The target is a bacterial ThiamineS protein.

Target sequence: MDVLIPTPLHSYTGSPRVQAHGETLSGLLDDLDRQFPGIRFRIVDEQNRMRPNMRCFVNNAAVFDLGLPLKESDEVVIVQALSGG

Starting minibinder: DNEEFRDDLRYAFDFLDQITELLRRGGGEEMYRRYRRRIRRARRDFRRLRARFLRNGGNVTDDDRADFRRDFRNLTRIYIDIIRELERRRRRRQ

Predicted starting complex, target first:
């Protein structure tokens, strides 16, 4: 499935858009980390919680549950806050 | 949750800013002019949604959630179109 990568993480991916796969959101993040070592830790902490400045949208809705099942037709967008709010 | 929706709106505006910056860095003025109207409309749609949410005392409704999904989908389509055009331009230079 397509995953849209926020600008600050382009240093890991080299691209704003990458292909990744997973049966859950957690599995998707594991696949991303396998391709781009270190990227998972930029998105979630050691307790598998989204970092305060990170948000993941699946099919245009924010998702906080890393166990959420995914389909290959799903659209995943990762967004990072760039400026203090 | 009302706080979550408030954060979702903030992230959507940050996404808009990131798309605008990508467009300016990668595409220059010509490409910026091509997408300018779509970006303005997308930003206006999120401003209207935020204004309605705030007018309702910061209490999110089912209509707010539905409108967020629609507007976020539109924003993502703009981003994908921009990425595809930037990729085409990179190929022509090589």
């Amino acid at each position: 499935m397509d995953v849209l990568i926020p600008t600050p993480l382009h240093s890991y991916t080299g691209s704003p858009r990458v292909q990744a796969h997973g049966e859950t959101l957690s599995g998707l993040l594991d696949d991303l980390d396998r391709q781009f070592p270190g990227i998972r830790f930029r998105i979630v902490d050691e307790q598998n919680r989204m970092r305060p400045n990170m948000r993941c949208f699946v099919n245009n809705a924010a998702v906080f549950d890393l166990g959420l099942p995914l389909k290959e037709s799903d659209e995943v967008v990762i967004v990072q806050a760039l400026s203090g709010g | 949750d009302n706080e979550e929706f408030r954060d979702d709106l903030r992230y959507a505006f940050d996404f808009l800013d990131q798309i605008t910056e990508l467009l300016r860095r990668g595409g220059g003025e010509e490409m910026y002019r091509r997408y300018r109207r779509r970006i303005r409309r997308a930003r206006r749609d999120f401003r209207r949604l935020r204004a309605r949410f705030l007018r309702n005392g910061g209490n999110v409704t089912d209509d707010d959630r539905a409108d967020f999904r629609r507007d976020f989908r539109n924003l993502t389509r703009i981003y994908i179109d921009i990425i595809r055009e930037l990729e085409r331009r990179r190929r022509r230079r090589q």

All structures and binding outcomes here were predicted by computation, and none was measured.

## Step 1: I83L

The binder's Ile83, in helix 3, rested against the target's Pro16. Leucine was predicted to be tolerated, and the starting design remained the current lead. Leu83 touched the same proline, suggesting that either branched hydrocarbon fitted there.

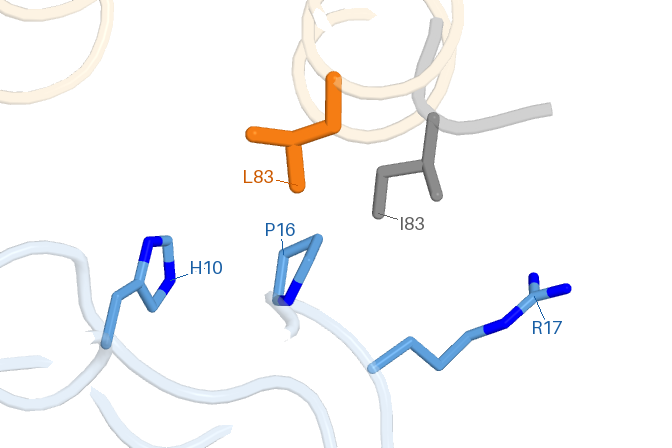
I83L beside the target's His10, Pro16 and Arg17, with the old side chain gray, the new one orange and target residues blue. Here and below, any dashes link polar atoms that lie close in one sampled model; the description keeps to bonds found in a majority of the models.

## Step 2: I80K

Ile80, also in helix 3, lay against the target's Leu4. Computed binding went up with lysine, giving a new lead. Lys80 kept the Leu4 contact and added a salt bridge to the target's Glu75. Lysine probably suited the spot because its hydrocarbon stem could cover the leucine while its charged tip reached the acid.

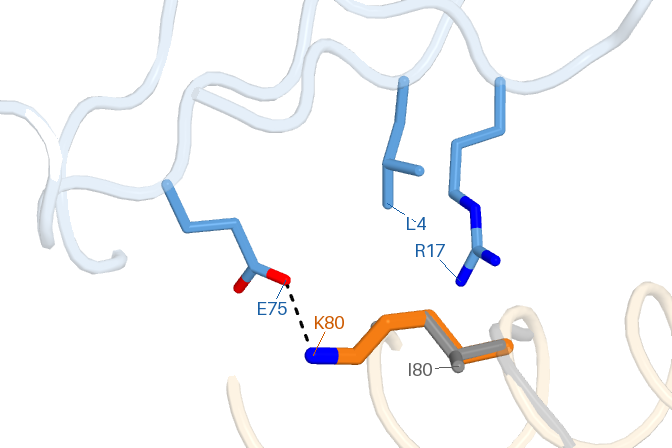
I80K with the target's Leu4, Arg17 and Glu75.

## Step 3: D14S, E21Q and R84D

In helix 1, Asp14 touched the target's Ala81 and Leu82 and hydrogen-bonded to the Leu82 backbone. Glu21 and Arg84 had no stable partners, although Arg84 had started out near the target's like-charged Arg17.

The trio was predicted to be advantageous and was carried forward. Ser14 kept the backbone bond, Gln21 grazed Leu82, and both Asp84 and the binder's unchanged Glu87 formed salt bridges with Arg17. Better charge pairing was a plausible cause, but no substitution was tested alone.

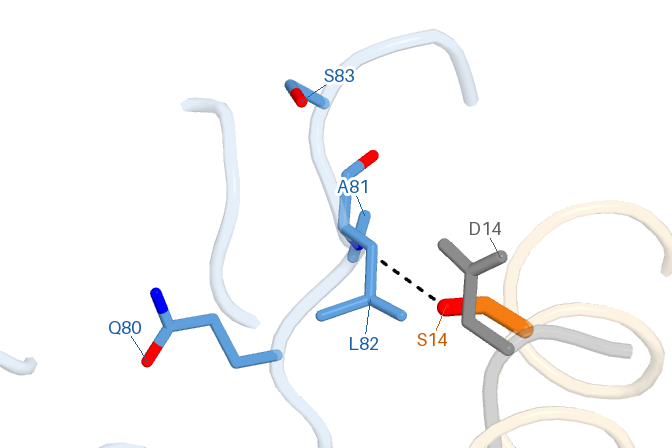
D14S with the target's Gln80, Ala81, Leu82 and Ser83.

## Step 4: E4R and E87L

The binder's Glu4 leaned on the target's Phe64, while Glu87 paired with Arg17. The predicted effect was negative, so both substitutions were dropped. Arg4 still reached Phe64, but Leu87 had no lasting contact. The missing salt bridge may have been responsible, though the charge reversal at position 4 could also have contributed.

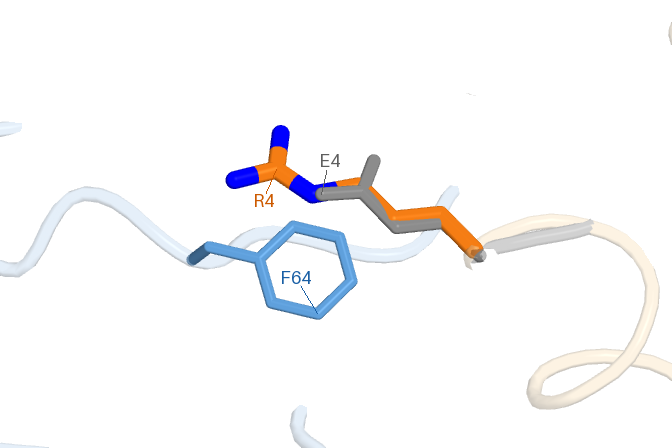
E4R with the target's Phe64.

## Step 5: D8T and R73K

Asp8, in helix 1, formed a salt bridge with the target's Arg55, and Arg73, in helix 3, touched its Asn60. The pair was predicted to improve binding and joined the current lead. Lys73 stayed on Asn60, while Thr8 traded the salt bridge for contact with the target's Phe57. A small, uncharged side chain bearing a methyl group may have been a better neighbor for that ring.

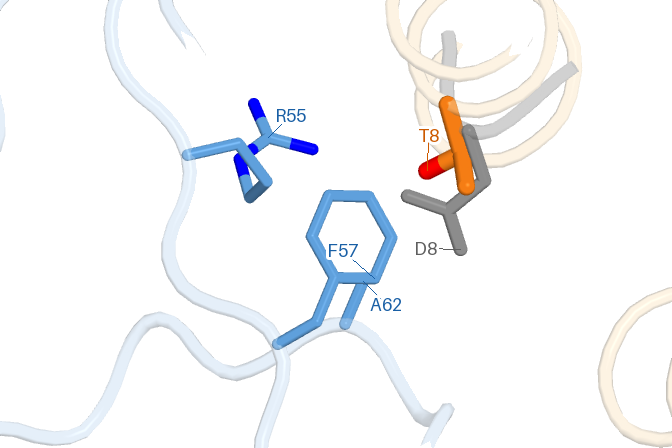
D8T with the target's Arg55, Phe57 and Ala62.

## Step 6: Y11G, Q18H and I83W

The binder's Tyr11 hydrogen-bonded to the target backbone at Pro52 and Met54 and nestled among Asn53, Met54, Arg55, Phe57, Val79, Gln80 and Ala81. Gln18 touched the target's Pro6 and Thr7 and bonded to its Gln80 backbone, while Ile83 sat on Pro16.

This variant was expected to be a weaker binder and was set aside. His18 and Trp83 retained their predecessors' contacts, but Gly11 only skimmed Arg55, Phe57 and Val79. Losing the tyrosine ring was the likeliest cause, although the other substitutions confounded the comparison.

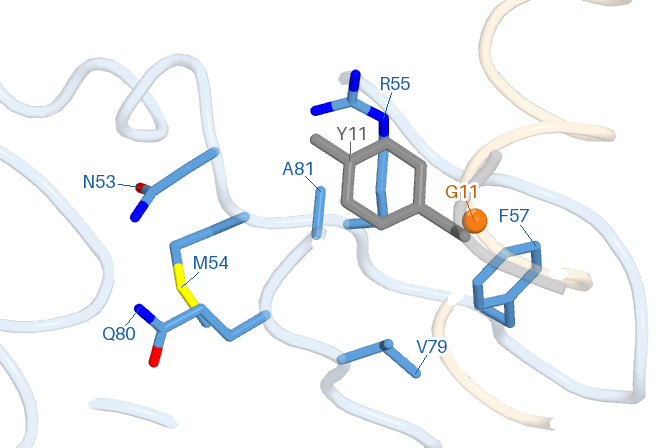
Y11G with the target's Asn53, Met54, Arg55, Phe57, Val79, Gln80 and Ala81.

## Step 7: F68M

Phe68, in helix 3, pressed against the target's Phe57. Methionine was predicted to be severely damaging and was not kept. Met68 found no stable partner, and the binder's Arg69 and Phe72 lost the target's Ala61 and Val77, respectively. The rigid ring probably both covered Phe57 and helped seat its neighbors.

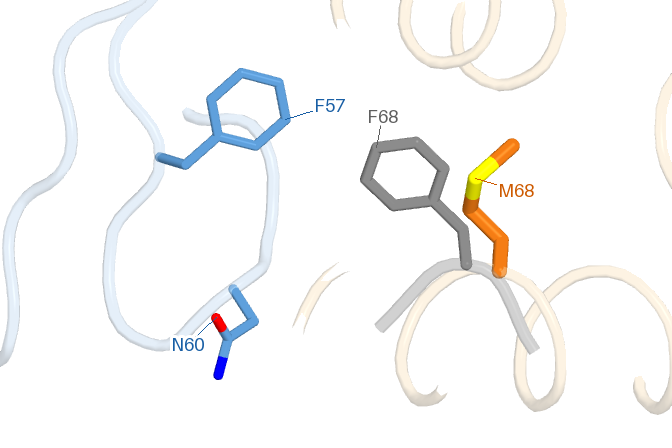
F68M with the target's Phe57 and Asn60.

## Step 8: L9I

Leu9, in helix 1, made no consistent contact with the target. Computed binding stayed about level, leaving the current lead in place. Ile9 was likewise out of reach, which probably explained why this conservative swap mattered so little.

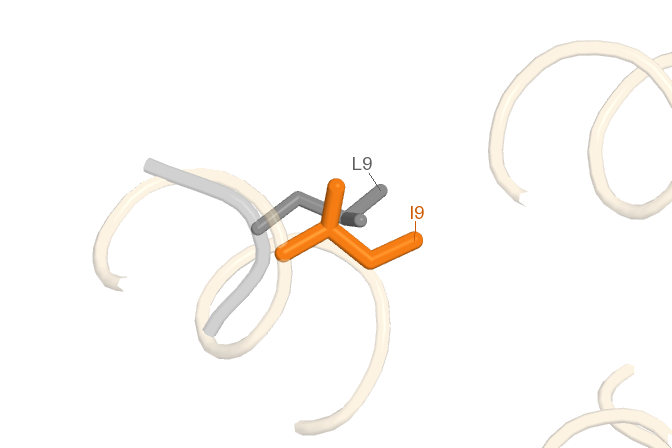
L9I, with no target residue near enough to be drawn.

## Step 9: T8Y

The binder's Thr8 sat against the target's Phe57. Tyrosine was predicted to impair binding, so threonine stayed. Tyr8 lay on the target's Ala62 and Phe64 instead, and the binder's Asp7 lost its salt bridge to Arg55. The ring may have been too bulky for the space beside Phe57.

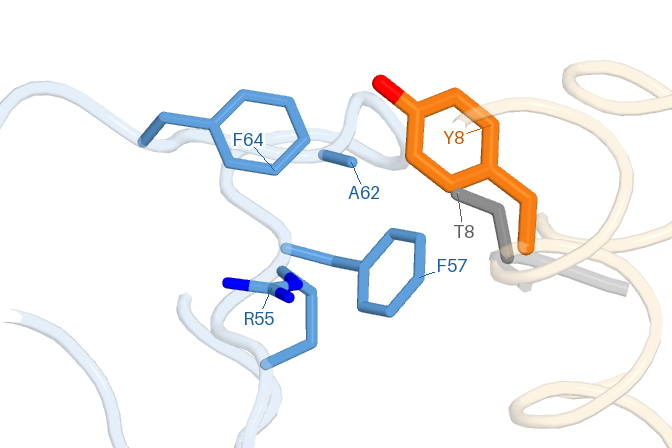
T8Y with the target's Arg55, Phe57, Ala62 and Phe64.

## Step 10: K73R

The binder's Lys73 touched the target's Asn60. Restoring arginine had a neutral predicted effect, and lysine was retained. Arg73 made the same contact, so the two long, basic residues seemed interchangeable. That pointed to D8T as the more likely source of the gain in step 5.

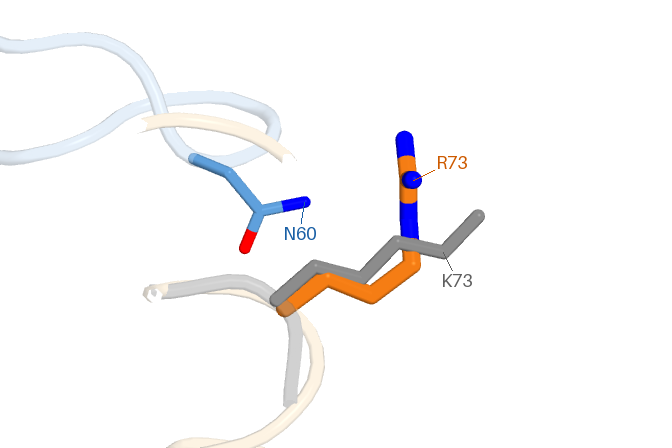
K73R with the target's Asn60.

## Step 11: S14N and D84I

The binder's Ser14 touched the target's Ala81 and bonded to its Leu82 backbone, while Asp84 paired with Arg17. Computed binding fell sharply, and neither substitution was adopted. Asn14 kept only the Ala81 contact, and Ile84, unable to form a salt bridge, had no steady partner. Either polar loss, or both, could have explained the drop.

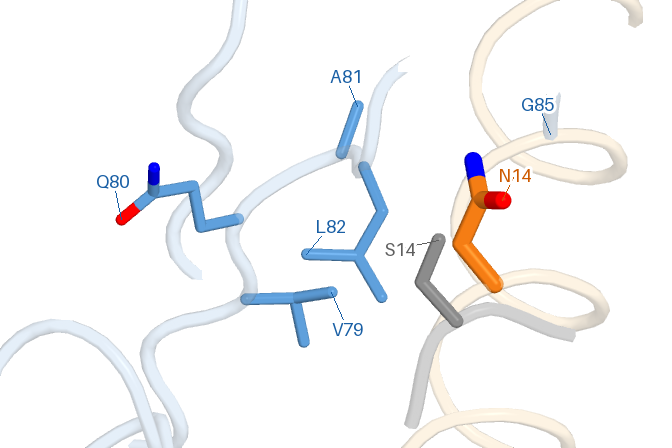
S14N with the target's Val79, Gln80, Ala81, Leu82 and Gly85.

## Step 12: E4W and F68I

The binder's Glu4 and Phe68 rested on the target's Phe64 and Phe57, respectively. Together the substitutions were predicted to be damaging and were discarded. Trp4 shifted onto the target's Ala61 and Ala62, bonding to the Ala62 backbone. Ile68 failed to hold Phe57, and the binder's Phe72 again lost Val77. The resemblance to step 7 suggested that hydrophobicity alone was insufficient at position 68.

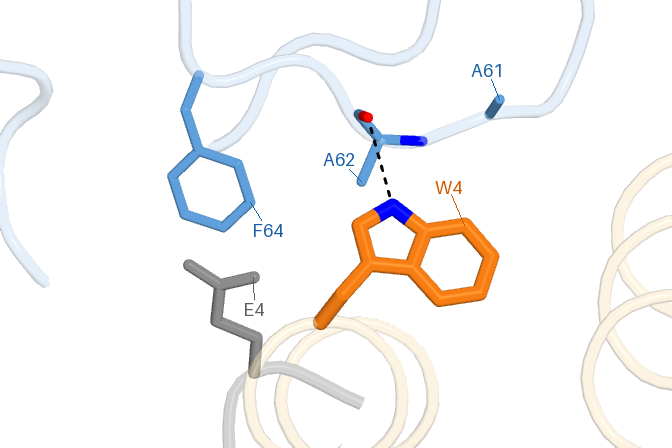
E4W with the target's Ala61, Ala62 and Phe64.

## Step 13: F68V, R69Q and F72M

These helix 3 residues shared one target patch: Phe68 touched Phe57, Arg69 touched Asn60 and Ala61, and Phe72 spanned Phe57, Asn60 and Val77. The predicted effect was strongly negative, and the current lead stood. Val68 disengaged, Gln69 only brushed the Asn59 to Ala61 loop, and Met72 kept just Phe57. Removing both rings probably left this patch poorly covered, though each substitution's share was unresolved.

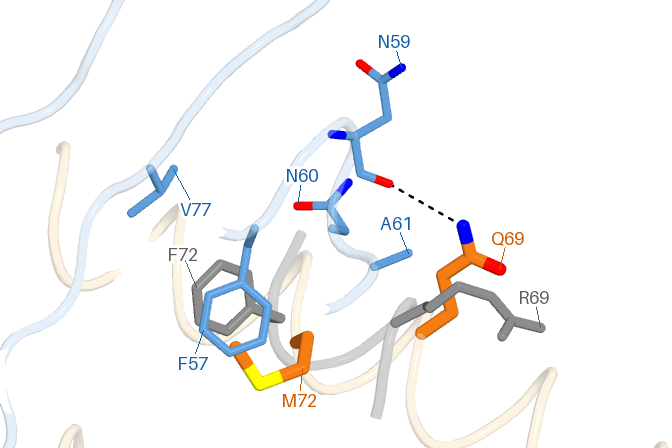
F72M and R69Q with the target's Phe57, Asn59, Asn60, Ala61 and Val77.

## Step 14: Q18M

The binder's Gln18 lay on the target's Pro6 and Thr7 and hydrogen-bonded to its Gln80 backbone. The methionine variant was expected to be a stronger binder and became the current lead. Met18 gave up that bond but touched Pro6, Thr7 and Leu82. The binder's Leu22 also reached Thr7, and its Tyr79 bonded to the target's His10. A flexible, nonpolar side chain apparently suited this largely hydrophobic site better than an amide.

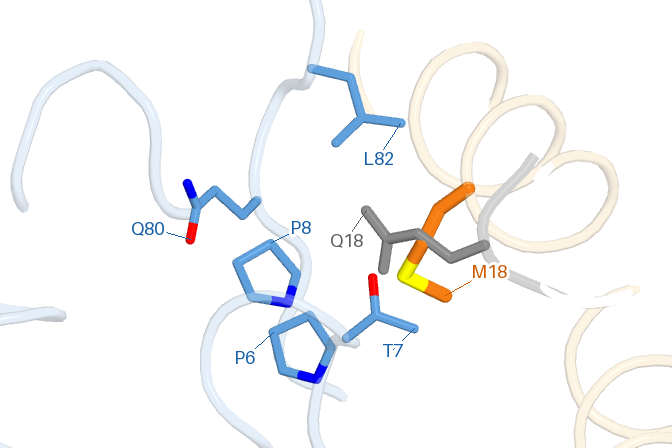
Q18M with the target's Pro6, Thr7, Pro8, Gln80 and Leu82.

## Step 15: D7E, R65E and I83L

The binder's Asp7 and Arg65 had no persistent target contacts in the current lead, while Ile83 touched the target's Pro16 and Arg17. The set was predicted to be tolerated but brought no gain and was left out. Glu7 formed a salt bridge with Arg55, Glu65 stayed unengaged, and Leu83 mimicked isoleucine. The new Leu22 and Tyr79 contacts from step 14 disappeared, perhaps offsetting any benefit from the bridge.

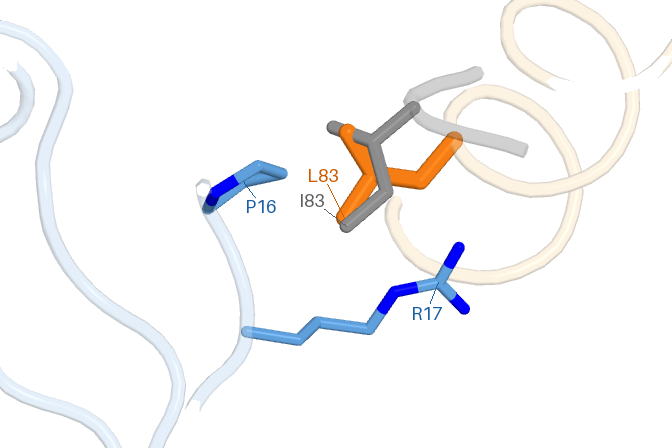
I83L with the target's Pro16 and Arg17.

## Step 16: Y11G

The binder's Tyr11 bonded to the target's Pro52 backbone and contacted Asn53, Met54, Arg55, Phe57, Val79 and Ala81. Glycine alone was predicted to impair binding severely, so tyrosine remained. Gly11 merely grazed Phe57 and Val79, and the binder's Thr8 lost Phe57. This supported Tyr11 as an anchor, although glycine may also have destabilized helix 1.

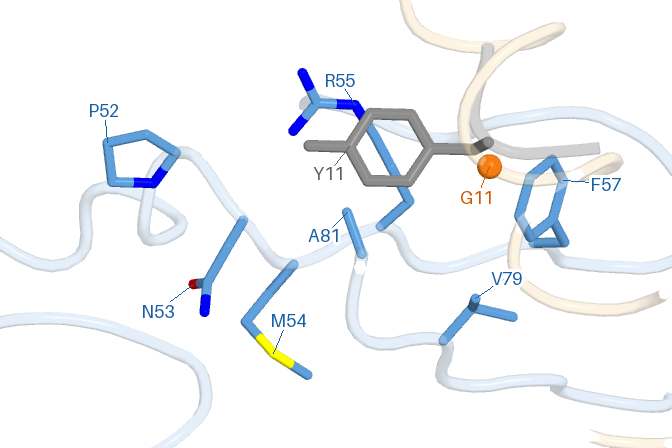
Y11G with the target's Pro52, Asn53, Met54, Arg55, Phe57, Val79 and Ala81.

## The final design and what the target favored

The best design came from step 14 and carried D8T, D14S, Q18M, E21Q, R73K, I80K and R84D. It was predicted to bind far better than the start, with a confidently modelled interface.

Final sequence: DNEEFRDTLRYAFSFLDMITQLLRRGGGEEMYRRYRRRIRRARRDFRRLRARFLRNGGNVTDDDRADFRRDFKNLTRIYKDIIDELERRRRRRQ

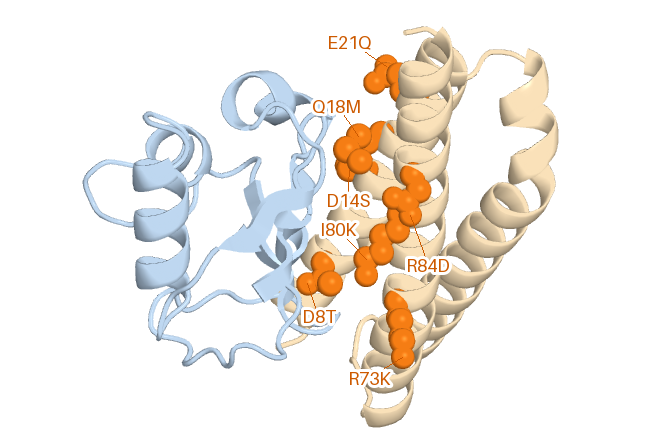
The final complex, with the target pale blue, the binder pale orange and side chains differing from the start as orange spheres.

The predictions favored aromatic binder residues over the target's Phe57, Val77 and Val79. Tyr11 and Phe68 had the clearest support. Phe15 and Phe72 completed the cluster, though neither was tested alone. Nearby, the predictions preferred compact threonine at binder position 8 and nonpolar methionine at 18. Serine at 14 appeared only as part of a favorable combination.

Along helix 3, they favored complementary charges: Lys80 against the target's Leu4 and Glu75, and probably an acid at 84 facing Arg17. Binder positions 9, 73 and 83 accepted conservative swaps, and salt bridges to the target's Arg55 brought no evident advantage. The predictions argued against glycine at 11, aliphatic replacements for Phe68, tyrosine at 8 and, less certainly, hydrophobic replacements for the acids near Arg17.